Interviewer: A lone tryptophan stands out in this site, on a strand of an ATP-dependent DNA ligase from Actinoplanes nipponensis, possibly just one domain of the enzyme. The binder is a nanobody, numbered sequentially along its chain.

Target: MPMDAAPGPAFVLHDHRKPRPHFDLRLEQDGVLRSWALPRGLPTDPARNRLAIAVPDHALDHLTYTDADKFIADIGWWQEEDSNERRLLFTLHGRVAARRYALIHTDGTSWLAHLTKDQPAA

Starting nanobody: DVQLQESGGGLVQAGGSLRLSCAASGSISSFAAMGWWRQAPGKEREFVARIFKVGVTQLADSVKGRFTISIDSAENTLALQMNRLKPEDTAVYYCFAIGKGQYWGQGTQVTVSS

Predicted complex (target, then binder):
Amino acid sequence: MPMDAAPGPAFVLHDHRKPRPHFDLRLEQDGVLRSWALPRGLPTDPARNRLAIAVPDHALDHLTYTDADKFIADIGWWQEEDSNERRLLFTLHGRVAARRYALIHTDGTSWLAHLTKDQPAA
Amino acid sequence: DVQLQESGGGLVQAGGSLRLSCAASGSISSFAAMGWWRQAPGKEREFVARIFKVGVTQLADSVKGRFTISIDSAENTLALQMNRLKPEDTAVYYCFAIGKGQYWGQGTQVTVSS
């Protein structure tokens, strides 16, 4: 049953070179890794959103998977802050920093990744 | 089929220390993360600590500064070093691992007497 008050589920950001250089953001949810491909990675500027493309779920052991073309750019845990049918607001707690983002569904498999102006205290 | 086995539980006086171990049926390097949860009588199971394969760790606020989670590569075990134990730490401690799914051990009893 629920494990309330626990740190959130795991996430990984993969740096992936094939078929073209991109990143994959994977969020553990409901026993799988919900995943988006990010052609330009996560946004670094609240004024500039970036494309995220929803891709099929992955098994949990993919959290630390690496090979010659896939590396771990960041890993840690994430926390859902708010959600509705078109938007997920969340914080990634990575190796060195926590960063708060939104994923906003636009059409089909296309989403926008947005770095929020307000960020959690370090 | 993954199997996890805890050991090292027991009775200890408040202020004392205990070291829990968790052995896995295969190499622990194949898991993305391993950790510990605990359940006191009449309470819900609560998170204690987690370590990711790459070394990132998380501890519950109630145990920070007192507990340390680590992987012992030579022994192929996950460990939880518990120092400055309090009666409130009394619980069954469960090892867990994240691989293709989530896996849990049978639990080991820790009892801290005043």
């Amino acid at each position: 049953m629920p494990m309330d008050a626990a740190p959130g589920p795991a996430f990984v950001l993969h740096d992936h070179r094939k078929p073209r250089p991109h990143f994959d953001l994977r969020l553990e949810q409901d026993g799988v890794l919900r995943s988006w491909a990010l052609p330009r990675g996560l946004p670094t500027d609240p004024a500039r959103n970036r494309l995220a493309i929803a891709v099929p779920d992955h098994a949990l052991d993919h959290l630390t998977y690496t090979d010659a073309d896939k590396f771990i750019a960041d890993i840690g845990w994430w926390q859902e802050e708010d959600s509705n049918e078109r938007r997920l607001l969340f914080t990634l707690h990575g190796r060195v920093a926590a960063r708060r983002y939104a994923l906003i569904h636009t059409d089909g498999t296309s989403w926008l990744a947005h770095l929020t102006k307000d960020q959690p205290a370090a | 089929d993954v199997q996890l086995q805890e050991s090292g539980g027991g009775l200890v006086q408040a202020g004392g220390s205990l070291r829990l171990s968790c052995a896995a049926s295969g190499s622990i390097s194949s898991f993305a993360a391993m950790g510990w949860w605990r359940q006191a009588p009449g309470k819900e199971r609560e998170f204690v600590a987690r370590i990711f394969k790459v070394g990132v760790t998380q501890l519950a606020d109630s145990v920070k500064g007192r507990f340390t989670i680590s992987i012992d590569s030579a022994e192929n075990t996950l460990a939880l070093q518990m120092n400055r134990l309090k009666p409130e730490d009394t619980a069954v401690y469960y090892c867990f691992a994240i691989g293709k799914g989530q896996y849990w051990g049978q639990g080991t009893q820790v009892t801290v007497s005043s």

What lies around that tryptophan?

Designer: The target's Trp77 sits beside Ile75 and Gly76, facing the nanobody's CDR2. A target helix presents Leu60, Asp61, Leu63 and Thr64, mainly to CDR3 and CDR1, with Glu28 on a nearby strand. All structures and effects on binding here are computed, reflecting how a structure prediction model judges the interface, and none is measured. Each step alters the template, meaning the best design so far.

Interviewer: The first swap is A32I, in CDR1. What happens?

Designer: The modelled interface deteriorates. The binder's Ala32 rests against the target's Leu63, and with isoleucine the model cannot place the nanobody reliably. A branched side chain may be too bulky there, though without a trustworthy structure that is a guess.

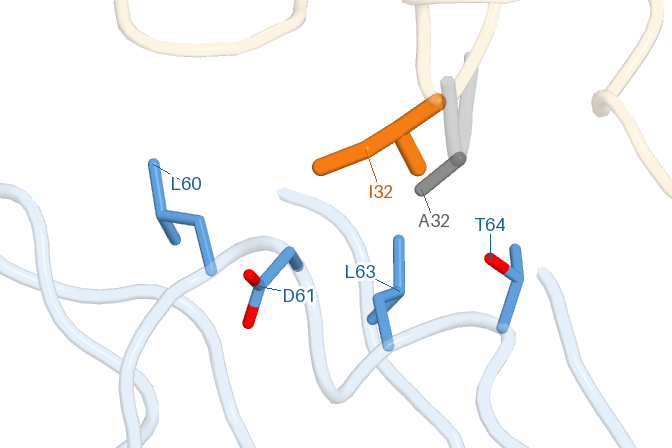
A32I near target Leu60, Asp61, Leu63 and Thr64, with the old side chain gray, the new one orange and target residues blue. Dashes in these pictures mark polar contacts in a single prediction; the text goes by what most predictions agree on, which may be fewer bonds.

Interviewer: What about Q102Y, in CDR3?

Designer: It is a far better predicted binder and becomes the template. The binder's Gln102 hydrogen-bonds to the target's Glu28. Tyrosine keeps that bond and also lays its ring against Glu28 and Leu60, probably suiting a spot where an acid adjoins a greasy side chain. The binder's Ala32 gains contact with target Thr64 too.

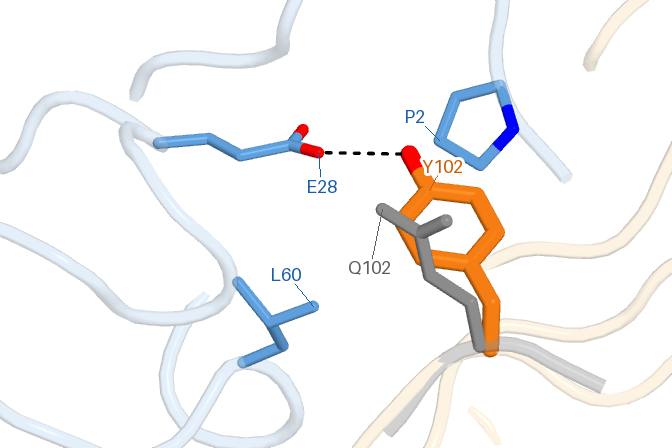
Q102Y with target Pro2, Glu28 and Leu60.

Interviewer: And V56M in CDR2, together with Y102L?

Designer: The modelled interface deteriorates sharply, so neither is kept. Val56 touches the target's Ile75 and Arg95, while methionine trades Arg95 for Gly76. Leu102 loses the hydrogen bond to target Glu28 and only grazes Leu60. That loss is a plausible cause, but the paired swaps cannot be judged separately.

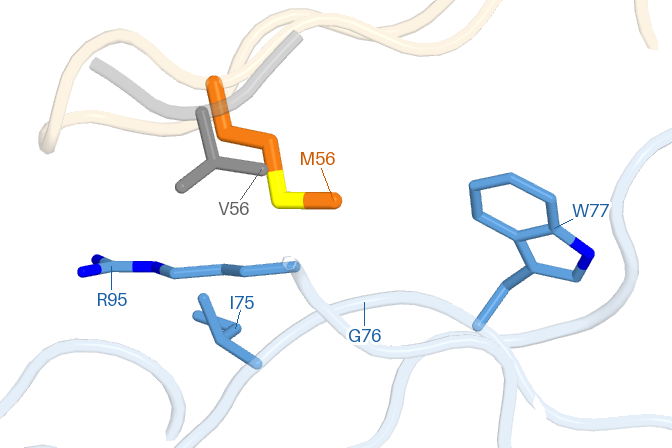
V56M with target Ile75, Gly76, Trp77 and Arg95.

Interviewer: How does G99N fare, in CDR3?

Designer: Predicted binding is about the same, and the template stays. Glycine and asparagine both make a backbone-to-backbone hydrogen bond with the target's Asp61, which needs no particular side chain.

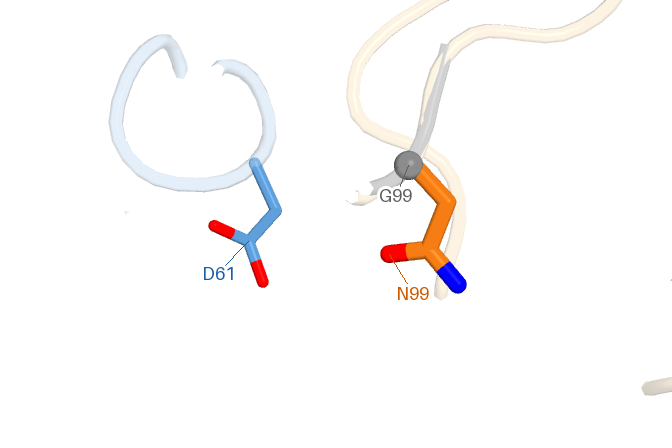
G99N with target Asp61.

Interviewer: What does F31E do in CDR1?

Designer: The modelled interface is essentially unchanged, and Phe31 stays. Neither residue has a lasting contact with the target, which is presumably why even exchanging a ring for an acid matters so little.

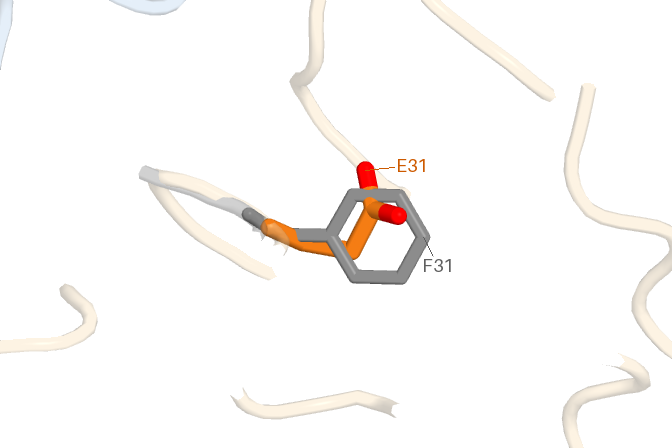
F31E, with no target residue close enough to be drawn.

Interviewer: Next is Q58F, in CDR2.

Designer: The modelled interface improves, and this is the new template. The binder's Gln58 leans on the target's Trp77, whereas phenylalanine spreads over Ile75, Gly76, Trp77 and Gly94. Glycines leave their backbone exposed, so a flat ring can plausibly settle close beside the tryptophan.

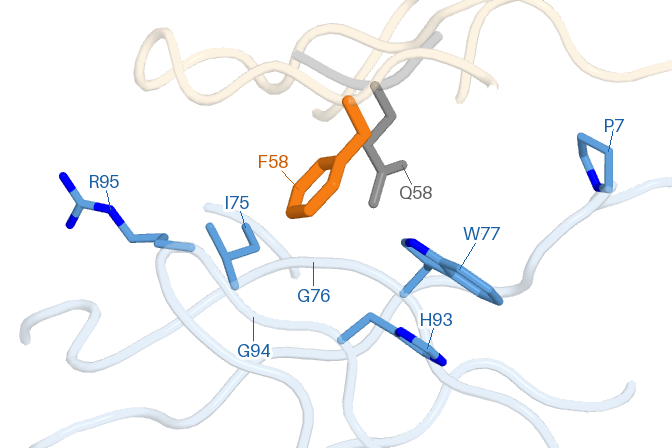
Q58F with target Pro7, Ile75, Gly76, Trp77, His93, Gly94 and Arg95.

Interviewer: Back in CDR3, what comes of Y102V?

Designer: A poorer predicted binder, so tyrosine stays. In this template Tyr102 hydrogen-bonds to the target's Glu28 and lies against Glu28, Gly31 and Leu60. Valine is short and has no donor, and it merely brushes Leu60. A new contact between binder Phe96 and target Pro7 apparently does not compensate.

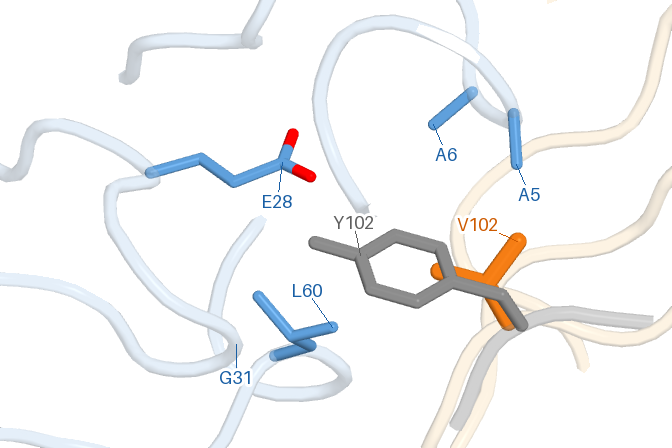
Y102V with target Ala5, Ala6, Glu28, Gly31 and Leu60.

Interviewer: And I98M, in the same loop?

Designer: This gives a better predicted binder and is carried forward. Ile98 meets the target's Leu60, while methionine reaches Leu63 as well. Its longer, flexible chain seems to fit this hydrophobic helix face, even though the binder's Phe52 loses contact with target Thr64.

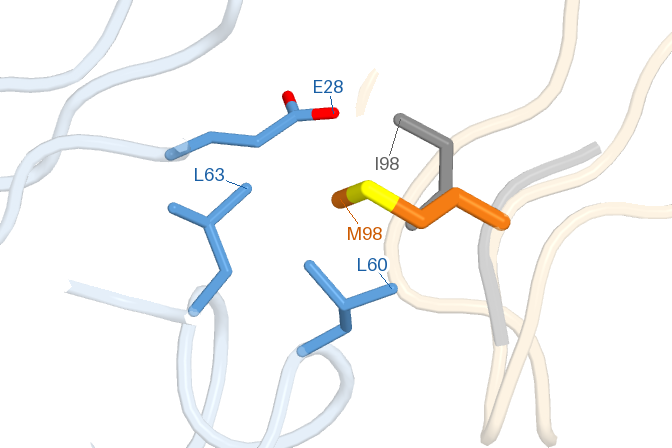
I98M with target Glu28, Leu60 and Leu63.

Interviewer: What does G99N do on this template?

Designer: Again the modelled interface holds steady, and the swap is not kept. The backbone bond to target Asp61 persists. The binder's Trp37 and Trp104 pick up contacts with target Asp4 and Met3, respectively, without a clear predicted benefit.

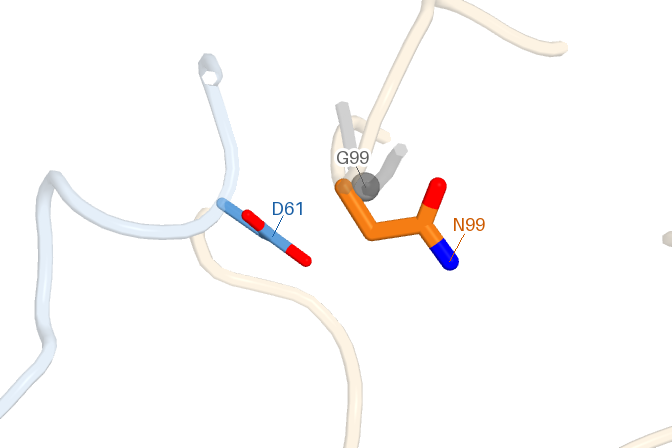
G99N with target Asp61.

Interviewer: How about F58A, in CDR2?

Designer: It is a much poorer predicted binder, so Phe58 remains. The ring covers the target's Gly76, Trp77 and Gly94, but alanine hardly reaches Trp77. The binder's Ala32 also comes away from target Leu63, suggesting that the ring helps seat the whole nanobody.

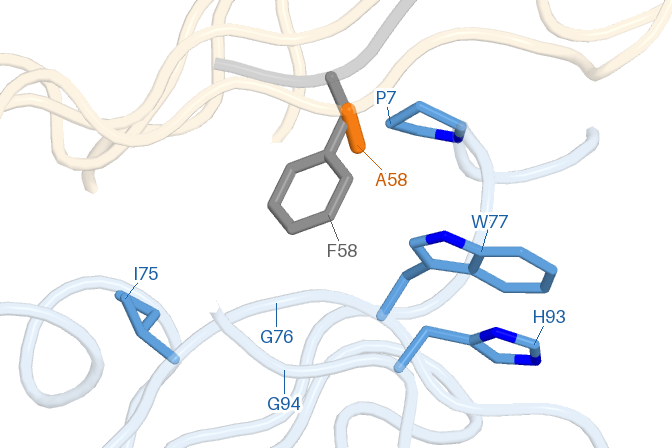
F58A with target Pro7, Ile75, Gly76, Trp77, His93 and Gly94.

Interviewer: What follows from Y102P, in CDR3?

Designer: The modelled interface deteriorates greatly, and the swap is dropped. Tyrosine's hydrogen bond to target Glu28 and its packing with Glu28, Gly31 and Leu60 give way to a faint touch on Leu60. Proline also restricts the backbone, which may be why it costs more than valine.

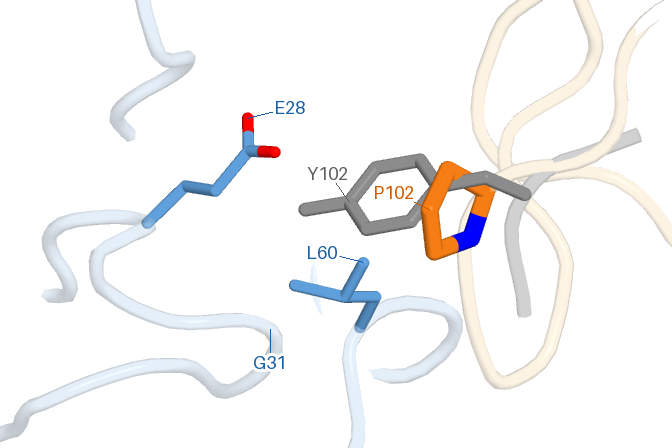
Y102P with target Glu28, Gly31 and Leu60.

Interviewer: Then F52Y, in CDR2?

Designer: Predicted binding hardly moves, so Phe52 stays. Both rings nestle among the target's Ala10, Leu63, Ile75 and Gly76, and tyrosine adds a hydrogen bond to the Gly76 backbone. Such a bond may only repay the cost of taking the hydroxyl out of water.

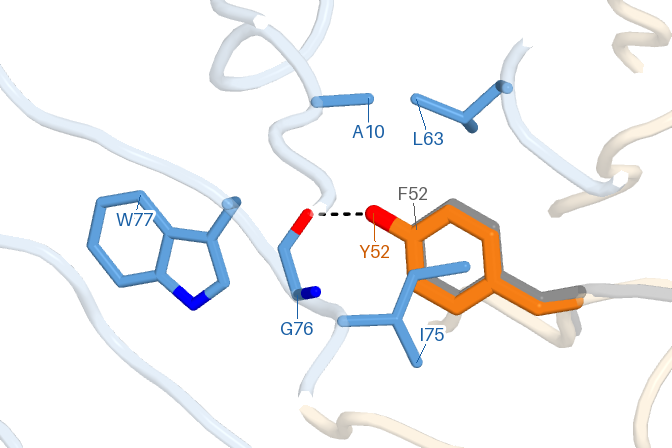
F52Y with target Ala10, Leu63, Ile75, Gly76 and Trp77.

Interviewer: What about G99K and G101K together, in CDR3?

Designer: With this pair the modelled interface improves, and both enter the template. Lys99 keeps glycine's backbone bond to the target's Asp61, and position 101 only skims Leu60 before and after. Between them, the binder's Lys100 gains packing against Asp61. Positive charge may suit the target's nearby acids, or replacing glycines may steady the loop. The contacts do not settle this, and neither swap can take the credit alone.

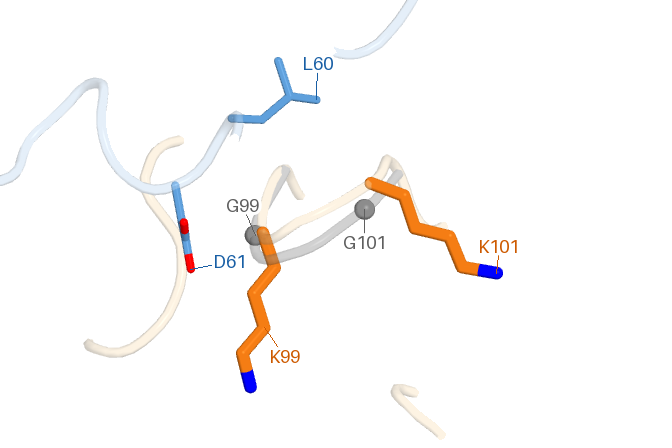
G99K and G101K with target Leu60 and Asp61.

Interviewer: And M98E with K101I, also in CDR3?

Designer: The result is a far poorer predicted binder, and both are discarded. Glu98 gives up methionine's contacts with target Leu60 and Leu63 and brings a negative charge near the target's Glu28. Ile101, like lysine, scarcely meets Leu60, and binder Trp37 gains contact with target Pro7. Repulsion and lost packing are likely causes, though removing the lysine could contribute.

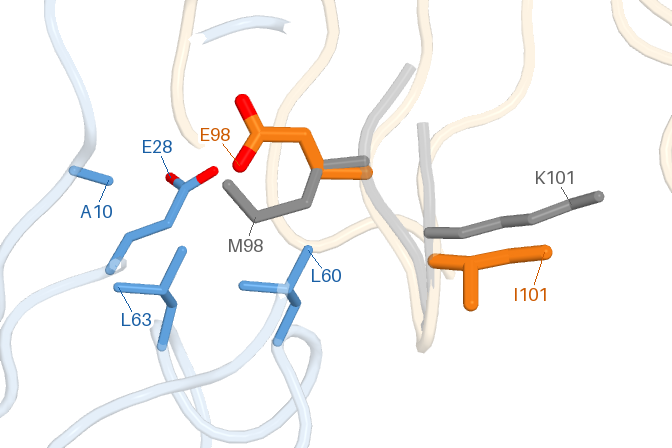
M98E and K101I with target Ala10, Glu28, Leu60 and Leu63.

Interviewer: What is the effect of Y102F?

Designer: The modelled interface deteriorates, so Tyr102 stays. Phenylalanine still lies against the target's Glu28 and Leu60 but cannot hydrogen-bond to Glu28. Glutamine offers the bond without the packing, and phenylalanine the reverse, so tyrosine's advantage appears to come from supplying both.

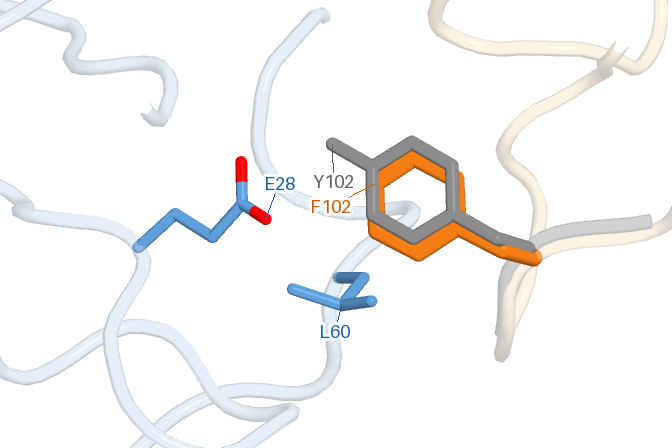
Y102F with target Glu28 and Leu60.

Interviewer: And M98I?

Designer: Restoring isoleucine makes a poorer predicted binder, and methionine is retained. Ile98 keeps the target's Leu60 but loses Leu63. The binder's Phe52 also parts from Leu63, and its Lys100 stops packing against Asp61. This supports the idea that methionine's reach matters.

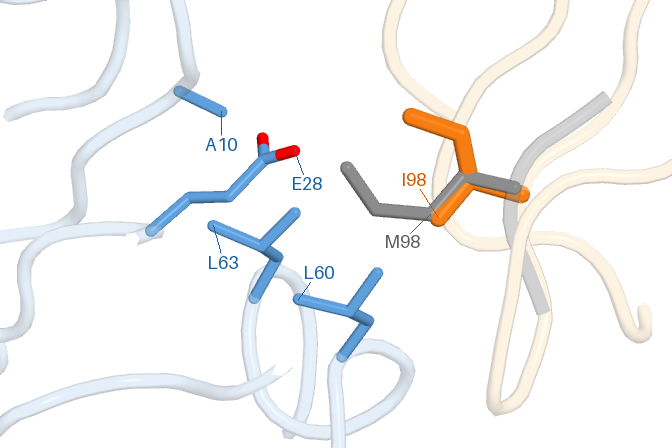
M98I with target Ala10, Glu28, Leu60 and Leu63.

Interviewer: Which design comes out best overall?

Designer: The one carrying Q58F, I98M, G99K, G101K and Q102Y. It is a far better predicted binder than the start, and its interface is modelled with confidence.

Final nanobody: DVQLQESGGGLVQAGGSLRLSCAASGSISSFAAMGWWRQAPGKEREFVARIFKVGVTFLADSVKGRFTISIDSAENTLALQMNRLKPEDTAVYYCFAMKKKYYWGQGTQVTVSS

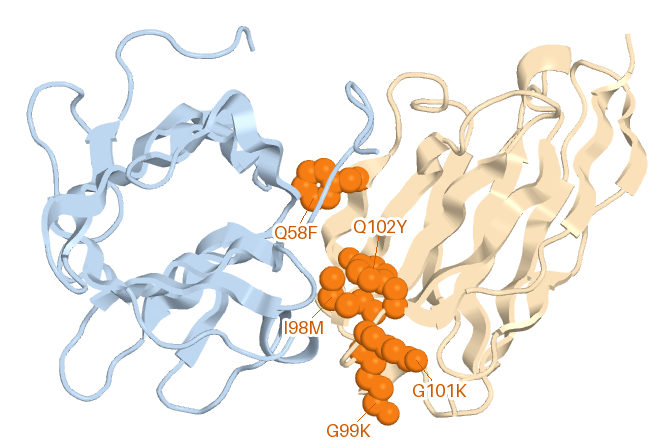
The whole final complex, with the target pale blue, the binder pale orange and side chains that differ from the start as orange spheres.

Interviewer: So what does this target want from a binder?

Designer: The predictions favor aromatic rings in CDR2: phenylalanine at 58 over the target's Gly76, Trp77, His93 and Gly94, and phenylalanine or tyrosine at 52 against Ala10, Leu63, Ile75 and Gly76. In CDR3 they favor methionine at 98, spanning Leu60 and Leu63, and tyrosine at 102, combining packing with a hydrogen bond to Glu28. The target's Asp61 takes a backbone bond from binder position 99 and a salt bridge from Lys100, and lysines at 99 and 101 help as a pair.

The binder's Phe47 against target Ala6 and Pro7, Arg50 bonded to the Gly8 backbone, and Lys53 against Thr64 complete the modelled interface, though none is varied here. The predictions argue against enlarging Ala32 to isoleucine, shrinking the side chain at 58, removing the ring or hydroxyl at 102, and probably placing an acid at 98, close to the target's Glu28.